Client: The target is a MafI family immunity protein from Pseudomonadota: MSNFDVIESLFSELAIAAGSELSESERAEIQSFIDVGEYGVALETAVDIYAEEKKIPSAEVVTLIEKLALEMSMEPESVLRRFAA

The starting antibody Fv, numbered sequentially along each chain, is: VH: DVQLQESGPSLVKPSQTLSLTCSVTGDSVSSGWWSWIRKFPGNRLEYMGYVNSDGKTKYNPSLKSRISITRDTSKNQYYLDLNSVTTEDTATYYCANYLLDYWGQGTLVTVSA VL: DIVLTQSPATLSVTPGNSVSLSCRASQSIRFFLHWYQQKSHESPRLLIKYGDSLESGIPSRFRGRGRGTRFRLSINSVETEDFGMYFCQQRVGKSLTFGGGTKLEIK

Consultant: All structures and binding effects here are computed rather than measured, and may be mistaken.

Client: What does heavy K58V + light S53E do?

Consultant: It is predicted to be damaging. Heavy Lys58, in CDR-H2, forms a salt bridge with target Glu75, which valine cannot make. Light Ser53, in CDR-L2, only grazes target Ala59, and glutamate there adds negative charge near an already acidic target. Either could hurt, but the variant has no reliable pose to check.

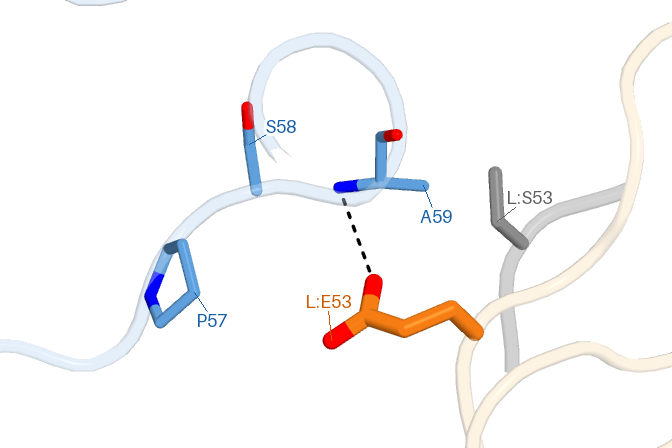
Light S53E near target Pro57, Ser58 and Ala59, with the old side chain gray, the new one orange and the target's residues blue. Here and below, any dashes link polar atoms that lie close in one sampled model; only those that persist from model to model count as bonds in the text.

Client: What about heavy W33G + light R91K?

Consultant: This pair is predicted to bind far more weakly. Heavy Trp33, in CDR-H1, lies against target Leu70 and the stretch from Ser73 to Pro76, and hydrogen-bonds to the Leu70 backbone. Glycine offers no side chain for that. In CDR-L3, lysine keeps the charge that light Arg91 presents to target Glu66, but has less reach. The new contacts are uncertain.

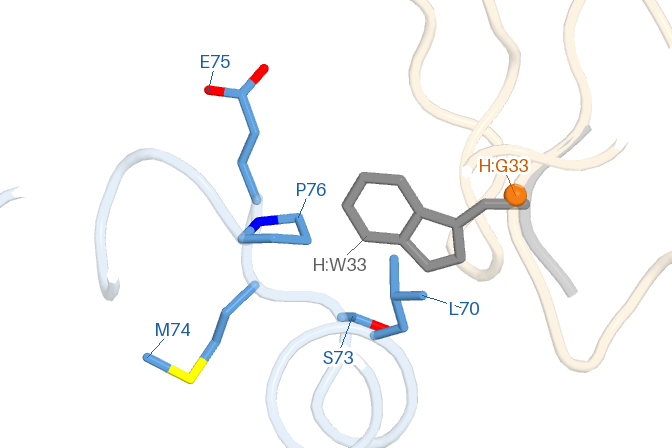
Heavy W33G, laid onto the earlier pose, by target Leu70 and Ser73 to Pro76.

Client: And heavy Y98N + light F31L?

Consultant: The variant underperforms in silico. Heavy Tyr98, in CDR-H3, rests on target Leu70 and Pro76 and hydrogen-bonds to Glu77. Light Phe31, in CDR-L1, covers target Pro57 and Val62. Both replacements are smaller and may fall short of these partners, though the model cannot place the variant with confidence.

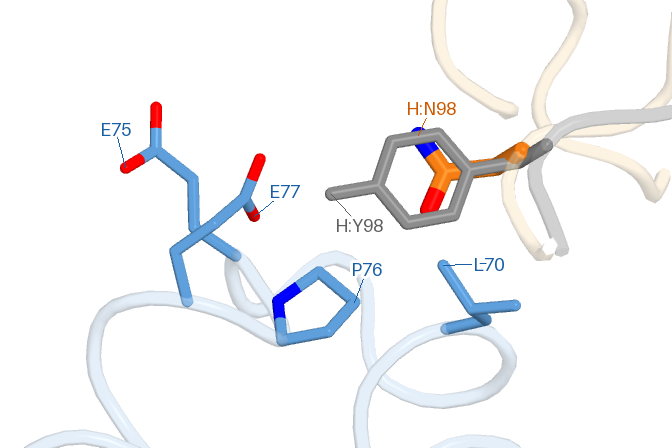
Heavy Y98N near target Leu70, Pro76 and Glu77.

Client: How does heavy Y98I + light R30H fare?

Consultant: It is predicted to destabilize the complex. Isoleucine is nonpolar and cannot replace the heavy Tyr98 hydrogen bond to target Glu77. Light Arg30, in CDR-L1, touches target Phe83 and Ala85 and hydrogen-bonds to the Phe83 backbone. With the pose unresolved, what histidine retains is unknown.

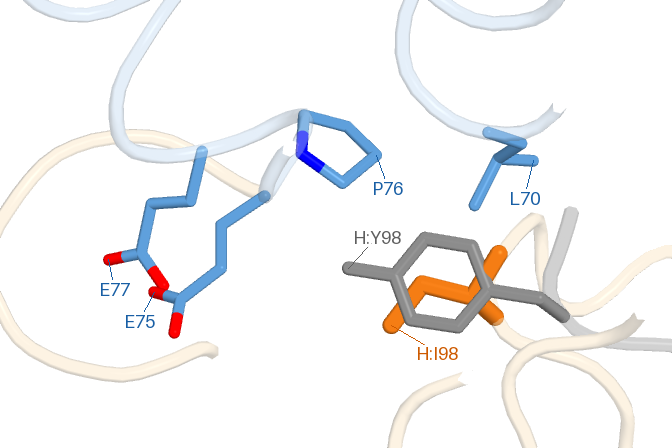
Heavy Y98I near target Leu70, Pro76 and Glu77.

Client: What happens with heavy Y50G + light F31N?

Consultant: That is predicted to be strongly deleterious. Glycine removes the CDR-H2 tyrosine that hydrogen-bonds to target Glu75, while asparagine offers a small polar group to the nonpolar target Pro57 and Val62. Both are plausible costs, but no dependable pose emerges.

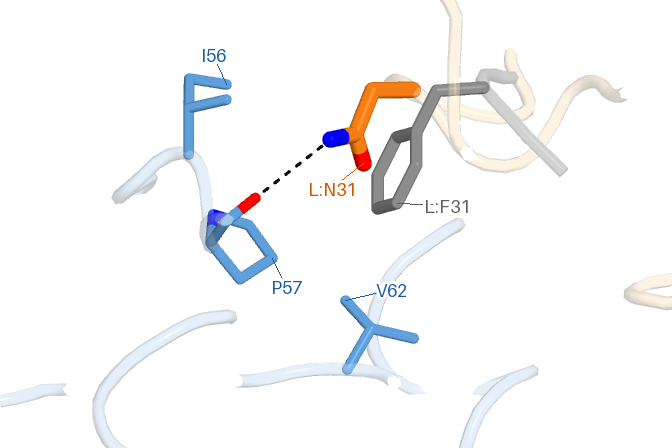
Light F31N near target Ile56, Pro57 and Val62.

Client: What of heavy W33Y + heavy D54E?

Consultant: Weaker binding is predicted, and the arrangement is uncertain. Tyrosine is aromatic, but has a smaller face than heavy Trp33 and holds its hydrogen-bond donor elsewhere. Glutamate lengthens heavy Asp54, in CDR-H2, which hydrogen-bonds to target Ser73. Similar chemistry may not preserve the fit.

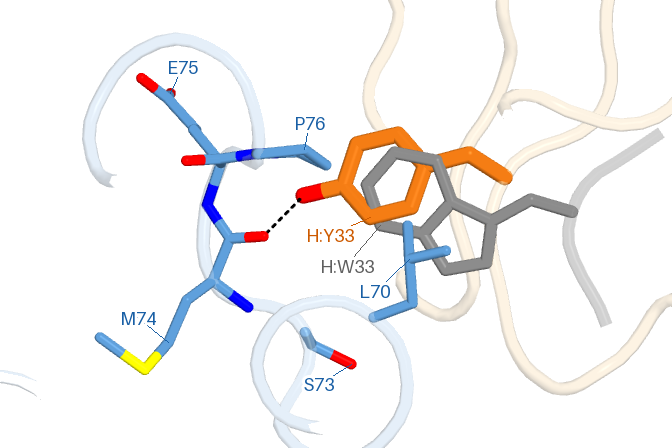
Heavy W33Y by target Leu70 and Ser73 to Pro76.

Client: And heavy Y98R alone?

Consultant: It underperforms badly in silico. The change removes the ring lying on target Leu70 and Pro76. Arginine could in principle pair with target Glu77, but there is no trustworthy pose in this design, so the contacts do not explain the size of the loss.

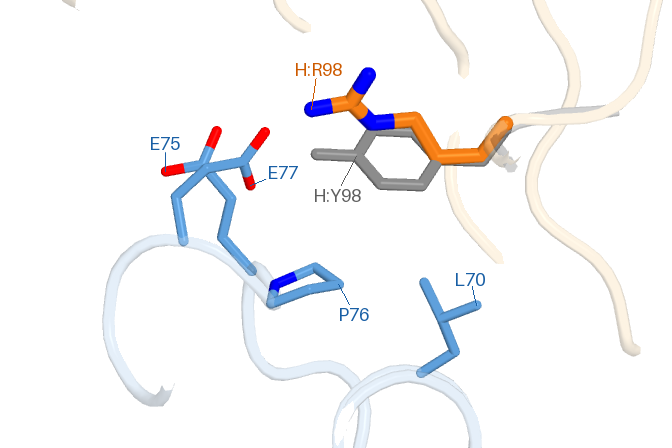
Heavy Y98R, laid onto the earlier pose, near target Leu70, Pro76 and Glu77.

Client: What does light R30P + light F32E give?

Consultant: It is predicted to be highly damaging. Light Phe32, in CDR-L1, sits on target Val62 and Leu80, a hydrophobic patch spanning neighboring helices, where burying a carboxylate would be costly. Proline drops the light Arg30 hydrogen bond and may distort the loop. Both reasons are inferences, as the binding mode is unclear.

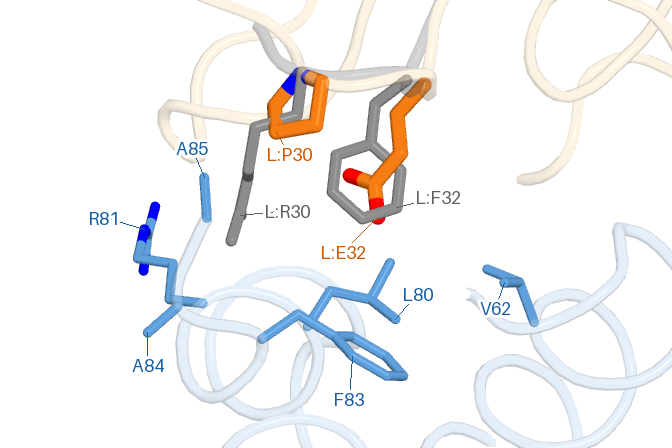
Light R30P + light F32E, laid onto the earlier pose, near target Val62, Leu80, Phe83 and Ala85.

Client: How about heavy W33Q + light F32M?

Consultant: The pair is predicted to destabilize the complex severely, and its placement is unreliable. Glutamine can donate a hydrogen bond, and methionine could suit target Val62 and Leu80. Neither has the broad, rigid face of heavy Trp33 or light Phe32, however, so shape may matter.

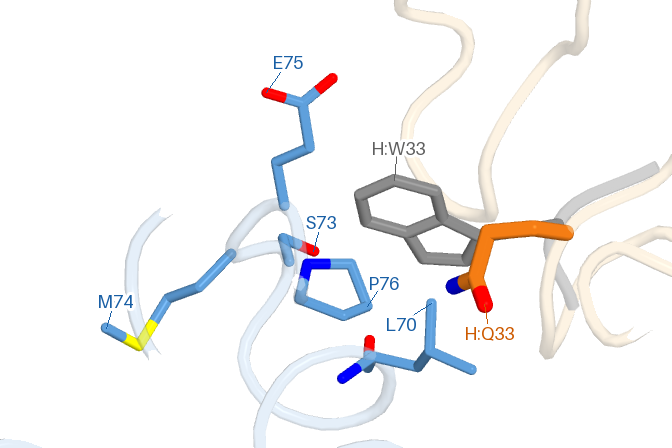
Heavy W33Q, laid onto the earlier pose, by target Leu70 and Ser73 to Pro76.

Client: What about heavy Y50R by itself?

Consultant: Much weaker binding is predicted, with no convincing pose. Arginine might seem a natural partner for target Glu75, but that residue already pairs with heavy Lys58. Perhaps the tyrosine ring positions its hydrogen bond in a way a flexible, charged chain cannot.

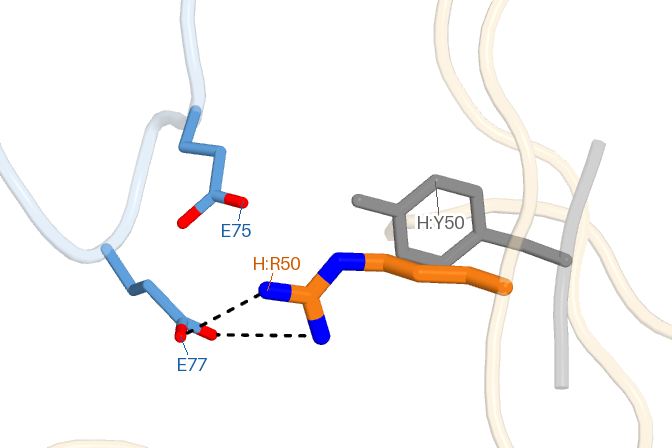
Heavy Y50R near target Glu75 and Glu77.

Client: And heavy L99K + light F31Y?

Consultant: This is predicted to be very deleterious. Heavy Leu99, in CDR-H3, nestles against target Glu66 and Leu70, and lysine puts a charge into that packing. Tyrosine adds a hydroxyl to the light-chain ring beside target Pro57 and Val62. Either might fit poorly, but the new geometry is undetermined.

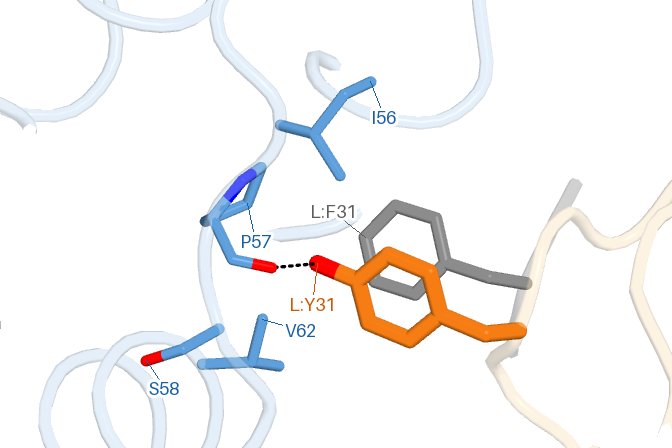
Light F31Y near target Ile56, Pro57, Ser58 and Val62.

Client: What follows from heavy W33N + light Y50N?

Consultant: It underperforms by a wide margin in silico. Light Tyr50, in CDR-L2, lies along target Ala59, Val62 and Thr63 and hydrogen-bonds to Glu66. Asparagine is probably too small to replace either that ring or heavy Trp33, though no firm pose confirms it. The starting sequence remains the working design.

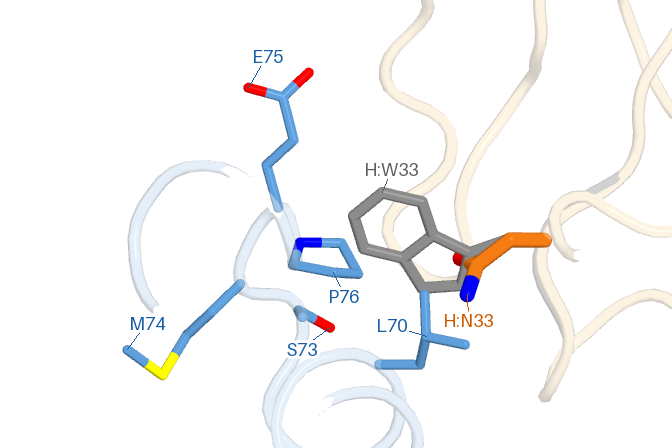
Heavy W33N, laid onto the earlier pose, by target Leu70 and Ser73 to Pro76.

Client: What does heavy D54R + light R30L do?

Consultant: It is predicted to be advantageous, and becomes the working design. Heavy Arg54 keeps the hydrogen bond to target Ser73 and also leans against it. Light Leu30 gives up the backbone hydrogen bond and contacts target Phe83 and Ala84 instead of Phe83 and Ala85. Leucine plausibly suits this nonpolar helix end, but the trial cannot separate the two changes.

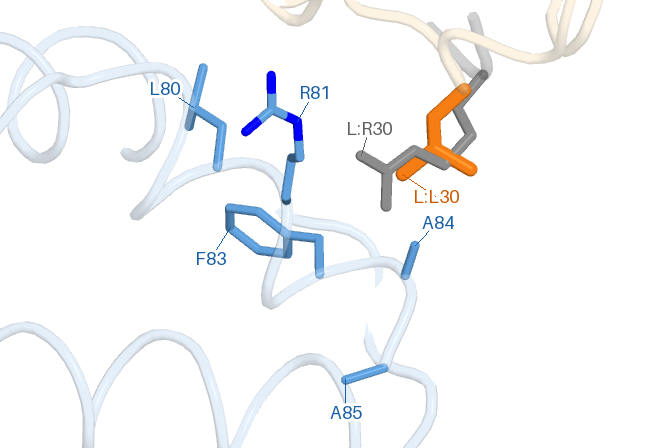
Light R30L near target Leu80, Phe83, Ala84 and Ala85.

Client: From there, what about heavy R54D + light V92Y?

Consultant: This is predicted to bind much more tightly, and both changes carry forward. The restored heavy Asp54 still hydrogen-bonds to target Ser73. In CDR-L3, light Val92 touches target Leu80, whereas tyrosine lies against Arg81, keeping the backbone hydrogen bond to it. A ring stacks well along arginine, which may contribute.

Elsewhere, light Arg91 gains a salt bridge and packing with target Glu77, heavy Tyr98 also settles against Glu77, and light Tyr50 loses contact with target Thr63.

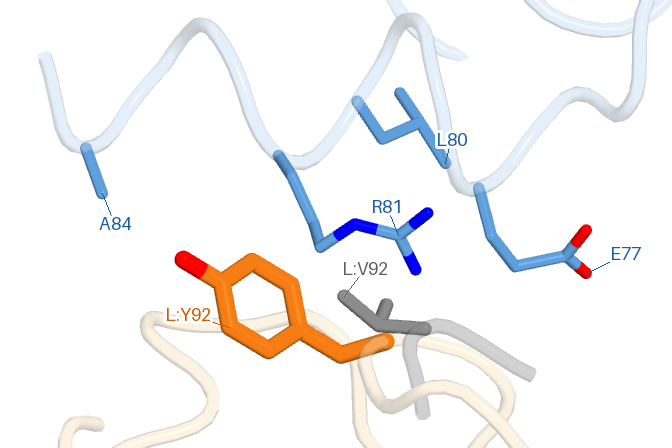
Light V92Y near target Glu77, Leu80, Arg81 and Ala84.

Client: And light S53T + light Y92V?

Consultant: The pair is predicted to be strongly destabilizing, so the working design stays. Light Thr53 presses on target Ala59, and light Val92 touches target Leu80 and Arg81 but lacks the backbone hydrogen bond. The Glu77 contacts gained in the previous trial disappear, although heavy Lys58 now bridges to that target residue. Together these trials point toward light Tyr92, without isolating it.

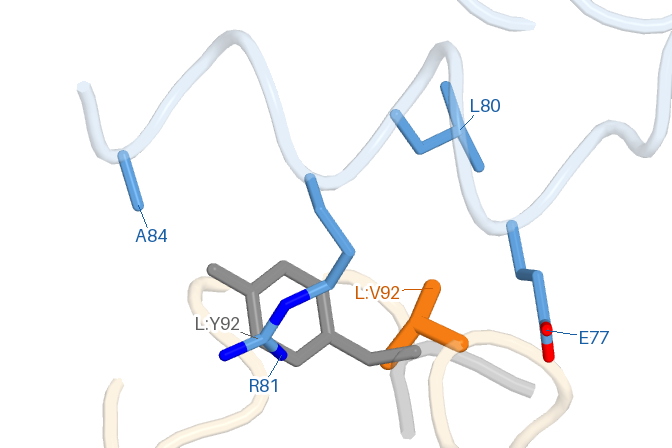
Light Y92V near target Glu77, Leu80, Arg81 and Ala84.

Client: What does heavy Y98R do in the present working design?

Consultant: Here it is predicted to be beneficial, and it is kept. Arginine stays against target Leu70, gives up packing on Pro76 and Glu77, and replaces the hydrogen bond to Glu77 with a salt bridge. Heavy Lys58 also bridges to Glu77, while light Arg91 leaves it. Light Tyr50 regains target Thr63, and light Tyr92 reaches target Leu80.

The same change is predicted to be highly damaging in the starting design, which differs only by light R30L + light V92Y. Those may hold the complex in a way that lets the charge pair pay off.

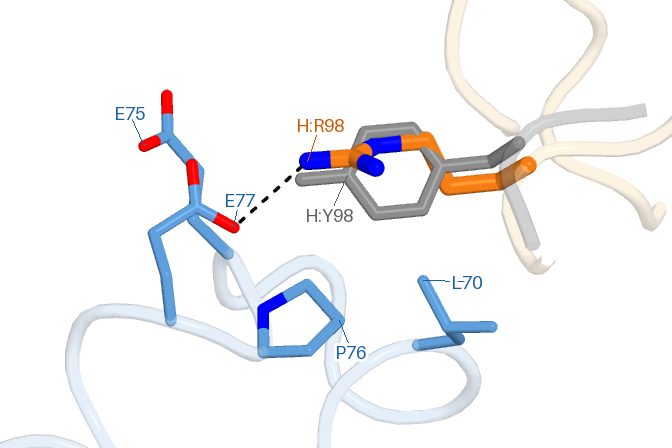
Heavy Y98R near target Leu70, Pro76 and Glu77.

Client: What about heavy L99Y?

Consultant: It is predicted to bind far more weakly, and is not kept. Tyrosine retains leucine's contacts with target Glu66 and Leu70 and adds Lys67, while heavy Trp33 picks up target Pro76. These added contacts do not explain the loss. The site may simply prefer a compact, nonpolar side chain.

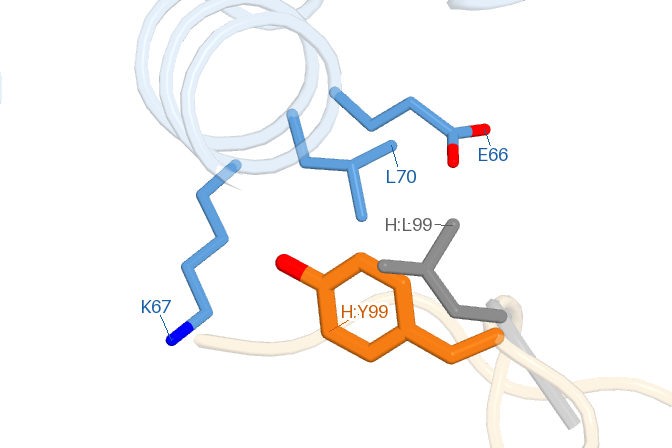
Heavy L99Y near target Glu66, Lys67 and Leu70.

Client: Which design is best overall?

Consultant: The one carrying heavy Y98R + light R30L + light V92Y. It far outperforms the start in silico, with a confidently modelled interface: VH: DVQLQESGPSLVKPSQTLSLTCSVTGDSVSSGWWSWIRKFPGNRLEYMGYVNSDGKTKYNPSLKSRISITRDTSKNQYYLDLNSVTTEDTATYYCANRLLDYWGQGTLVTVSA VL: DIVLTQSPATLSVTPGNSVSLSCRASQSILFFLHWYQQKSHESPRLLIKYGDSLESGIPSRFRGRGRGTRFRLSINSVETEDFGMYFCQQRYGKSLTFGGGTKLEIK

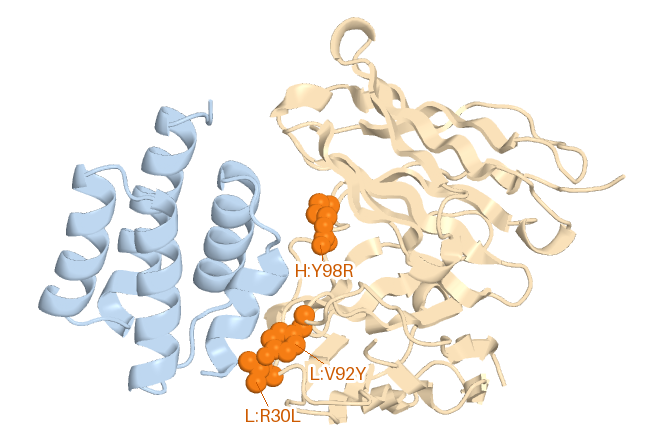
The final complex, with the target pale blue, the binder pale orange and side chains that differ from the start as orange spheres.

Client: What does this target want from a binder?

Consultant: The predictions favor broad rings and compact hydrophobic side chains, alongside well-placed positive charges. In the heavy chain, that means Trp33 over target Leu70 and the Ser73 to Glu75 loop, Tyr50 hydrogen-bonding to Glu75, and Leu99 against Glu66 and Leu70. In the light chain, Phe31, Phe32 and Tyr50 surround target Val62, Leu30 meets Phe83 and Ala84, and Tyr92 covers Leu80 and Arg81.

The target's glutamates take the charges: light Arg91 at Glu66, heavy Lys58 at Glu75 and Glu77, and heavy Arg98 at Glu77, the last favored only with light Leu30 and Tyr92 present. Heavy position 54 reaches target Ser73 as either aspartate or arginine.

The predictions disfavor shrinking the rings at heavy 33 and light 31, 32 and 50, or putting charge on hydrophobic patches, though that evidence comes from paired changes. Single changes argue against arginine at heavy 50 and tyrosine at heavy 99, so neither a complementary charge nor extra contact is enough by itself.